# Mutations in a nanobody against a Stutzerimonas stutzeri cupin protein

The target is a cupin domain-containing protein from Stutzerimonas stutzeri.

Target sequence: CPMSILVENGHGENSDEIVKEIIGMGLFPHECCENEIPLGVCIYNADLHFFVISGELEIEADGFPISAHSGAYVHISAGTAHQLIPYENARIYVGGYTKHKAASMSAYVSDA

Starting nanobody, numbered sequentially along the chain: QVQLVESGGGLVQPGGSLRLSCAASGSSFSRSDMGWYRQAPGKQRELVAHIASRGSTNYADSVKGRFTISRDNAKNTVYLQMNSLKPEDTAVYYCNELNVLLQAGRITDAGGADSWGQGTQVTVSS

Modelled complex:
């Protein structure tokens, strides 16, 4: 499985439109505030999809720092080691694989 | 609309140096990842340097150690310091925002840029 990270700008900051986009991907939308974003190195067994709606995230992977600010869509393929570093009270919408709410973003990317 | 104006190119001998500037207008410049690209005649435009919004940098292998990208977010300006120039560096140089693809240990442009500036010509010739 090729490991990759995509950051694509121009998706806007409108929560209702982003929620619709996530649903259109076949995923469950979950809002995460800065304190719900895991800060250490993460590796998920599923693709991670999220949209930045305010603030900024730095994504560190394979020695490369990449920026994702409000209006960005981020796709991190399964198996890709990465670290998310939030700035400016970052808020995101995650496309989750389960509809139940949890205290951490990682719960949304793991099977329940 | 974002407008991009590249400057600082010229004719230089091998081993010489040039500093390129990129002035951008637009509301999101200071938060965007920016890149310097080059395009030689008959070749595809390639990303040579990348700078994240908070200042971290990445370079193509062909320019690593010789080129330095920097930014001044207060002036909405990105710079490319080019040292130890070689004839193969001859190209038109462009700056732009980029959609980032990290894959196979490399950062490349995922595409989708709306517009490009005129670029600035760099010619390295003895």
């Amino acid at each position: 499985c090729p490991m990759s990270i995509l950051v694509e700008n121009g998706h806007g900051e409108n929560s209702d439109e982003i929620v619709k986009e996530i649903i259109g991907m076949g995923l469950f939308p979950h809002e995460c505030c800065e304190n719900e974003i895991p800060l250490g190195v993460c590796i998920y067994n599923a693709d991670l999809h999220f949209f930045v709606i305010s603030g900024e995230l730095e994504i560190e992977a394979d020695g490369f720092p990449i920026s994702a600010h409000s209006g960005a869509y981020v796709h991190i393929s399964a198996g890709t080691a990465h670290q998310l570093i939030p700035y400016e009270n970052a808020r995101i919408y995650v496309g989750g694989y389960t509809k139940h709410k949890a205290a951490s973003m990682s719960a949304y990317v793991s099977d329940a | 609309q974002v407008q991009l104006v590249e400057s600082g190119g010229g004719l230089v001998q091998p081993g010489g140096s040039l500093r390129l500037s990129c002035a951008a207008s637009g509301s999101s410049f200071s938060r965007s990842d920016m890149g310097w690209y080059r395009q030689a005649p008959g070749k595809q435009r390639e990303l040579v340097a990348h700078i994240a919004s908070r200042g971290s940098t990445n370079y193509a292998d062909s320019v690593k150690g010789r080129f330095t990208i920097s930014r001044d977010n207060a002036k909405n300006t990105v710079y490319l310091q080019m040292n130890s120039l070689k004839p193969e560096d001859t190209a038109v140089y462009y700056c732009n925002e980029l959609n980032v693809l990290l894959q196979a240990g490399r950062i490349t442009d995922a595409g989708g840029a709306d517009s490009w500036g005129q670029g600035t010509q760099v010619t390295v010739s003895s």

All structures and binding outcomes here are a model's predictions, and none comes from an assay.

## 1. Leucine in place of Asn99

Asn99, in the binder's CDR3, rests against target Glu8 and hydrogen-bonds to target Asn9, including its backbone. Leucine is predicted to diminish binding, so the starting design remains the running best. The new side chain touches target Leu6 instead, which probably cannot repay the lost hydrogen bonds.

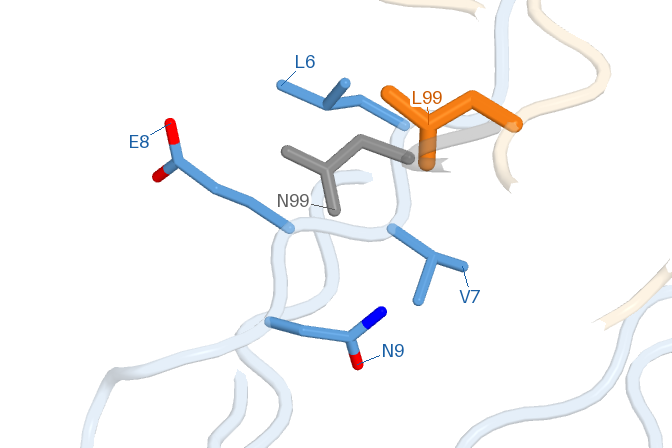
Leucine (orange) in place of Asn99 (gray), with target Leu6, Glu8 and Asn9 in blue. These views use one predicted model apiece and draw its polar contacts as dashes; a bond that most other predictions lack is treated as absent in the text.

## 2. Leucine in place of Ser53 and arginine in place of Ser56

In CDR2, Ser53 hydrogen-bonds to target Glu56 and Ser67, while Ser56 lies against target Pro65. Together the mutations are predicted to boost binding, and both are carried forward.

Leu53 retains only the backbone hydrogen bond to target Ser67. Arg56 keeps the proline contact and adds salt bridges to target Glu58 and Glu60. Charge pairing plausibly contributes, although this variant does not separate the two mutations.

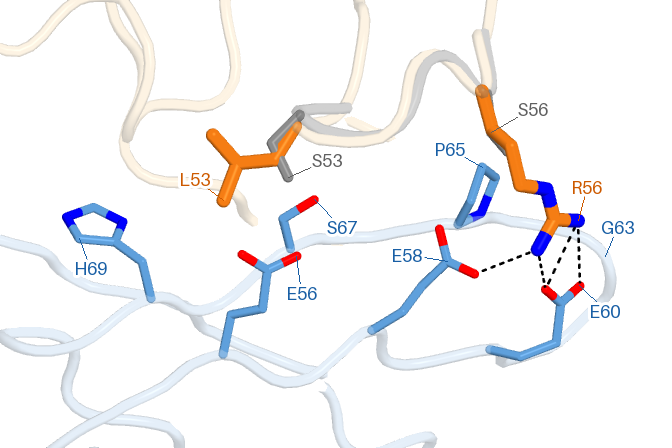
Leucine and arginine in place of Ser53 and Ser56, with target Glu56, Glu58, Glu60, Pro65 and Ser67.

## 3. Threonine in place of Ala52

Ala52 of CDR2 only grazes target Pro65 and Ser67. Threonine boosts predicted binding and joins the running best. It sits against target Pro65 and Ile66, suggesting that its branched side chain fills space that alanine leaves open. Binder Arg31 also gains a salt bridge to target Glu13.

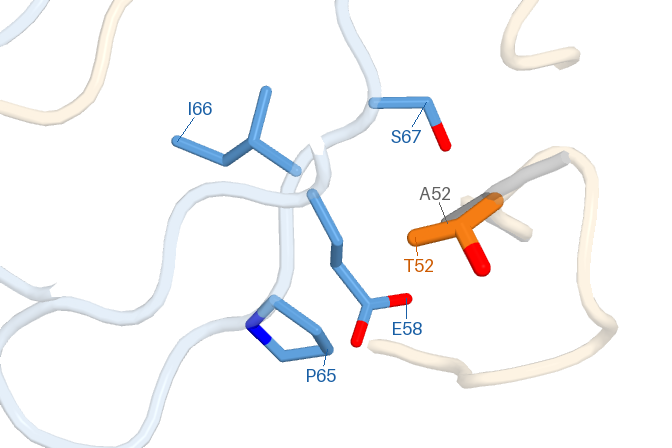
Threonine in place of Ala52, with target Pro65, Ile66 and Ser67.

## 4. Leucine in place of Arg54

Arg54, also in CDR2, forms a salt bridge with target Glu56 and leans on target Tyr87. This mutation is predicted to diminish binding and is dropped. Leucine preserves the tyrosine contact but carries no charge. The lost salt bridge is the likely cost, even though binder Arg31 now pairs with the same glutamate.

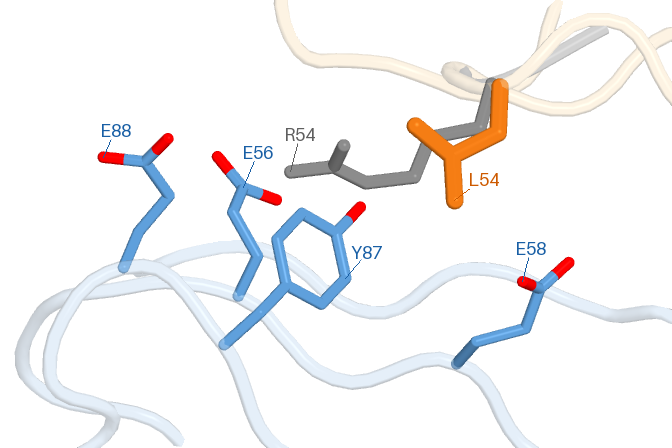
Leucine in place of Arg54, with target Glu56, Tyr87 and Glu88.

## 5. Histidine in place of Arg56

The binder's Arg56 pairs with target Glu58 and Glu60 and contacts target Pro65. With histidine, predicted binding diminishes, so arginine stays. His56 still meets the proline but offers only a hydrogen bond to target Glu58, and binder Thr52 loses its own proline contact. Shorter and mostly neutral, histidine seems a poorer partner for this acidic pair.

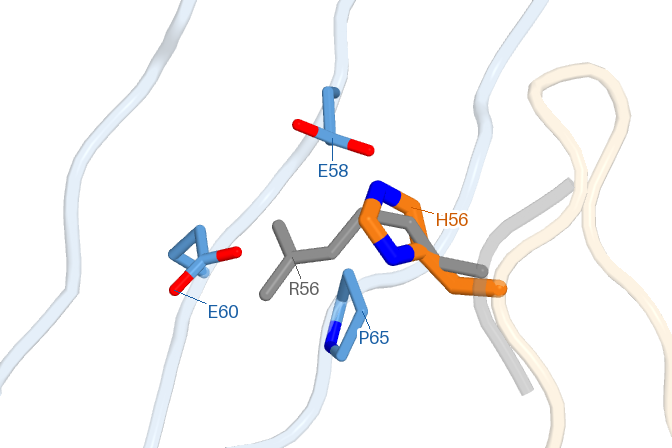
Histidine in place of Arg56, with target Glu58, Glu60 and Pro65.

## 6. Glutamine in place of Val100

Val100 in CDR3 shares a main-chain hydrogen bond with target Val7 and nestles against target Ile66. Glutamine is predicted to diminish binding and is not kept.

Both interactions give way to a contact with target Leu6, and the nanobody shifts. Binder Thr52, Leu98 and Asn99 lose contacts while others form. A long polar side chain probably fits badly where compact valine helps hold the loop along the target strand.

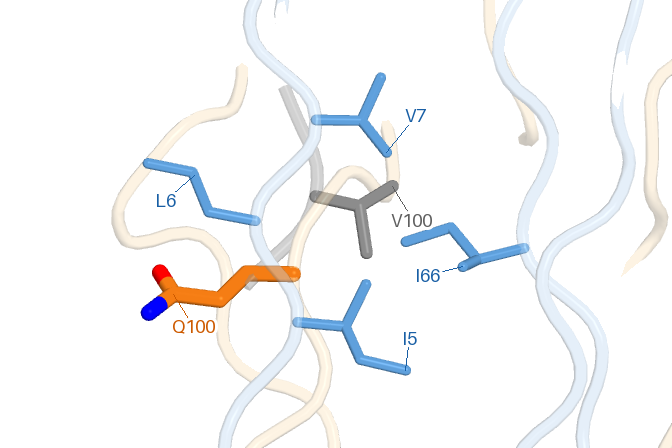
Glutamine in place of Val100, with target Leu6, Val7 and Ile66.

## 7. Proline in place of Arg54

In the running best, Arg54 still pairs with target Glu56 and touches target Tyr87. Proline is predicted to diminish binding sharply, and arginine is retained. Pro54 merely brushes target Glu58, Ser67 and Tyr87. It gives up both the salt bridge and the packing that leucine preserves, which may explain the larger penalty. Its ring could also strain CDR2.

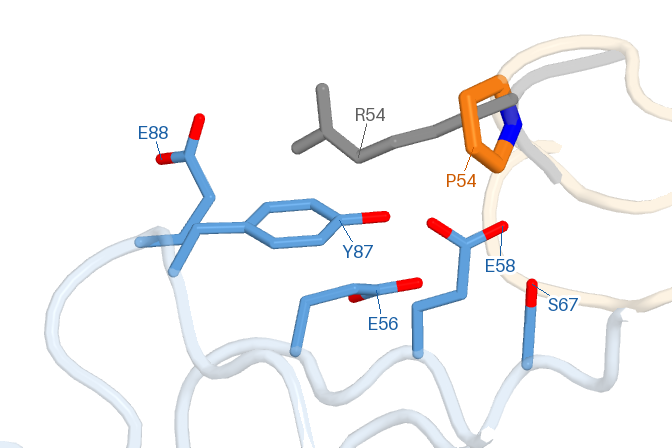
Proline in place of Arg54, with target Glu56, Glu58, Ser67 and Tyr87.

## 8. Valine in place of Leu53

Binder Leu53 now lies against target Glu56 and Ser67, with a backbone hydrogen bond to the serine. Valine leaves predicted binding about level, and the running best keeps leucine. Val53 holds both serine interactions without reaching the glutamate, so a smaller aliphatic side chain appears sufficient.

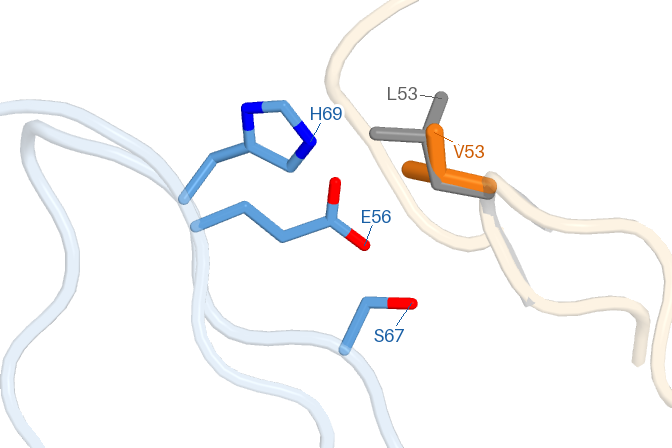
Valine in place of Leu53, with target Glu56, Ser67 and His69.

## 9. Asparagine in place of Leu102

Leu102 of CDR3 sits among target Ile5, Ala61, Phe64 and Ile66, and its backbone hydrogen-bonds to that of Ile5. Asparagine diminishes predicted binding and is discarded. Only a glancing contact with target Met3 is left at this position, and contacts rearrange elsewhere. The polar amide is probably ill suited to this hydrophobic patch.

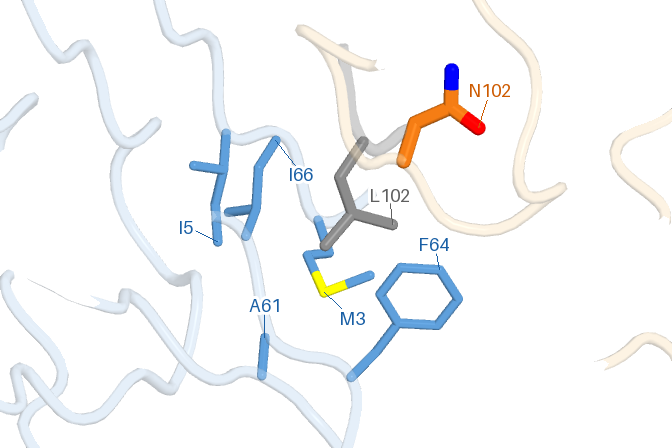
Asparagine in place of Leu102, with target Met3, Ile5, Ala61, Phe64 and Ile66.

## 10. Tryptophan in place of Ser32

Ser32, in CDR1, makes no lasting contact with the target. Predicted binding is essentially unchanged with tryptophan, which is not carried forward. Its side chain reaches target Asn9, but the added contact brings no clear benefit.

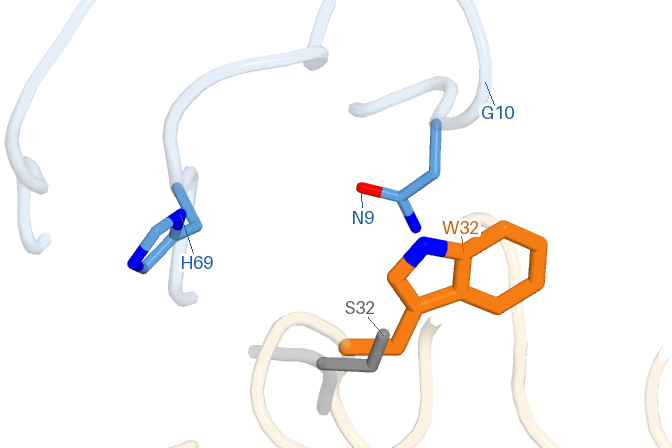
Tryptophan in place of Ser32, with target Asn9, Gly10 and His69.

## 11. Glycine in place of Leu53 and phenylalanine in place of Leu101

Leu53 in CDR2 contacts target Glu56 and Ser67, whereas Leu101 in CDR3 scarcely reaches target Ile5. The pair is predicted to diminish binding, and neither mutation is kept.

Gly53 retains just the backbone hydrogen bond to target Ser67, and binder Arg31 loses its salt bridge to target Glu13. Phe101 meets target Ser4 and Leu6, and binder Gln103 reaches target Pro2. The losses may outweigh these gains, but neither mutation can be blamed alone.

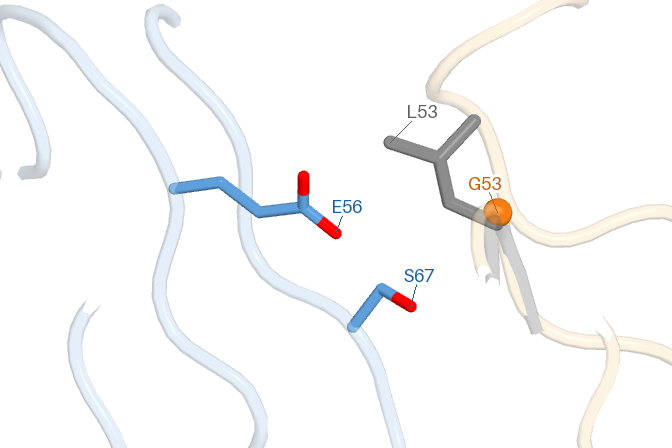
Glycine in place of Leu53, with target Glu56 and Ser67.

## 12. Tyrosine in place of Ser32

Binder Ser32 still lacks a steady partner on the target. Tyrosine is predicted to boost binding, and this variant becomes the running best. Tyr32 rests against target Asn9, as tryptophan does. The smaller ring may fit more easily, but the contacts do not explain the difference.

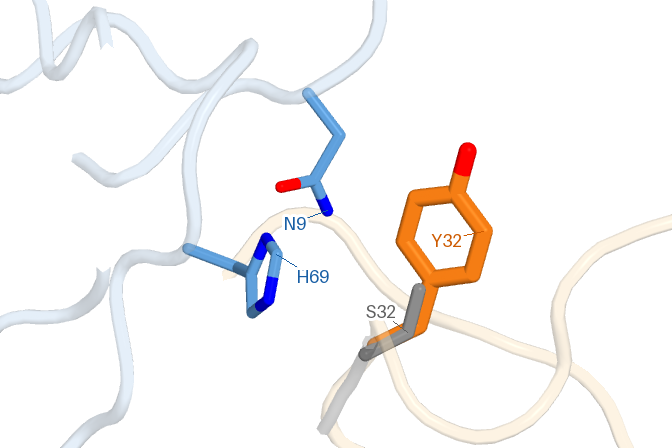
Tyrosine in place of Ser32, with target Asn9 and His69.

## 13. Phenylalanine in place of Leu98

Leu98 in CDR3 hydrogen-bonds through its backbone to target Asn9. Predicted binding diminishes greatly with phenylalanine, so leucine stays. The hydrogen bond disappears, and Phe98 contacts target Ile66 while binder Thr52 loses touch with it. The bulky ring may pull the loop out of position and crowd the threonine.

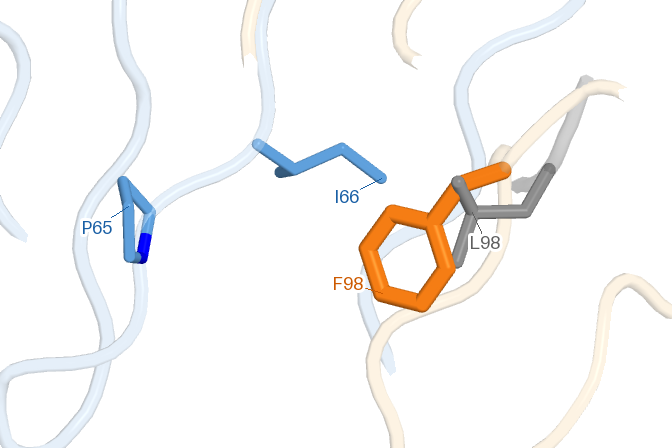
Phenylalanine in place of Leu98, with target Pro65 and Ile66 and the earlier binder superimposed on the new pose.

## 14. Histidine in place of Leu53

Binder Leu53 at this stage touches target Glu56, Ser67 and His69. Histidine is predicted to diminish binding and is set aside.

His53 adds a hydrogen bond to target Glu56 and keeps the backbone bond to target Ser67, but no longer fits against that serine or target His69. Binder Arg31 loses target Glu13, and binder Leu102 trades target Ala61 for Met3. Since valine is tolerated, aliphatic packing against the serine may matter more than an extra polar bond.

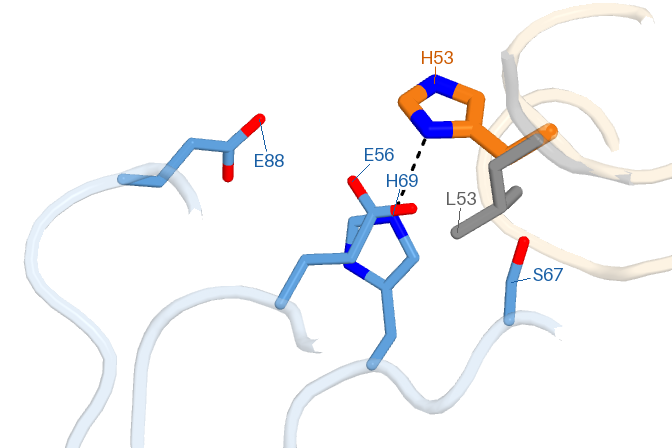
Histidine in place of Leu53, with target Glu56, Ser67 and His69.

## 15. Tyrosine in place of Leu98 and lysine in place of Leu102

In CDR3, the Leu98 backbone bonds to target Asn9, and Leu102 occupies the patch formed by target Ile5, Ala61, Phe64 and Ile66. The combination is predicted to diminish binding severely, leaving the running best as it is.

Tyr98 contacts target Ile66 instead, and Lys102 leaves the patch for target Ser4. The backbone bonds to target Val7 and Ile5 pass from binder residues 100 and 102 to Asn99 and Leu101. The loop apparently slips by one residue, perhaps to accommodate the ring or to avoid burying a charge; either mutation could contribute.

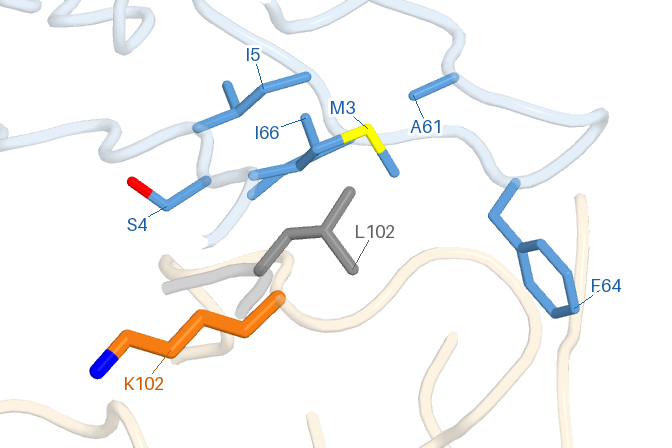
Lysine in place of Leu102, with target Ser4, Ile5, Ala61, Phe64 and Ile66.

## 16. Aspartate in place of Ile107

Ile107, further along CDR3, lies against target Phe64. Aspartate strongly diminishes predicted binding and is rejected. It hardly reaches the ring, the nanobody moves, and binder Thr52, Leu98 and Asn99 lose established contacts. A carboxylate probably cannot replace the hydrophobic support that isoleucine gives the loop.

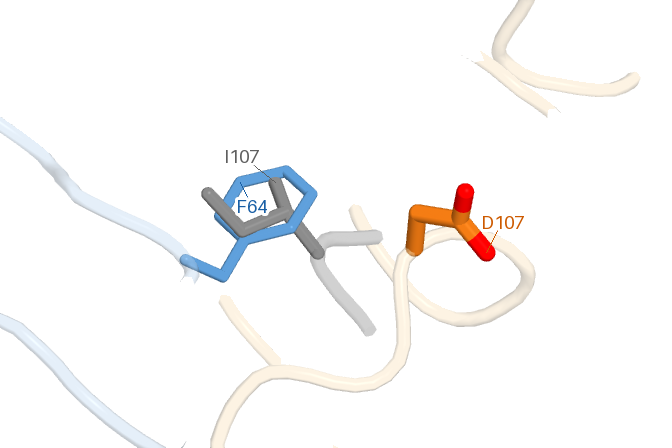
Aspartate in place of Ile107, with target Phe64 and the earlier binder superimposed on the new pose.

## The best design and what the predictions favor

Variant 12 is best overall. Its Tyr32, Thr52, Leu53 and Arg56 are together predicted to boost binding greatly over the start, and its interface is modelled with confidence.

Final nanobody: QVQLVESGGGLVQPGGSLRLSCAASGSSFSRYDMGWYRQAPGKQRELVAHITLRGRTNYADSVKGRFTISRDNAKNTVYLQMNSLKPEDTAVYYCNELNVLLQAGRITDAGGADSWGQGTQVTVSS

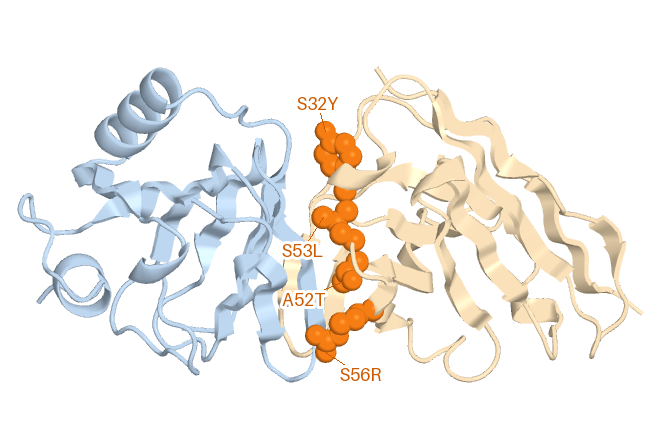
The final complex, with the target pale blue, the binder pale orange and the mutated side chains as orange spheres.

In CDR3, the predictions favor a backbone paired with target Ile5 and Val7, supported by aliphatic side chains at binder positions 100, 102 and 107 around target Phe64 and Ile66. Binder Leu98 and Asn99 supply hydrogen bonds to target Asn9.

In CDR2, they favor arginines facing acidic residues: in the final design Arg54 pairs with target Glu56 and Glu88, and Arg56 with target Glu58 and Glu60. Threonine suits position 52, and leucine or valine suits 53. In CDR1, tyrosine is preferred at 32, while Arg31 and Asp33 make polar contacts but are untested.

The predictions disfavor polar or charged replacements at binder positions 100, 102 and 107, aromatic rings at 98, leucine at 99, histidine at 53, and loss of either CDR2 arginine, especially to proline at 54.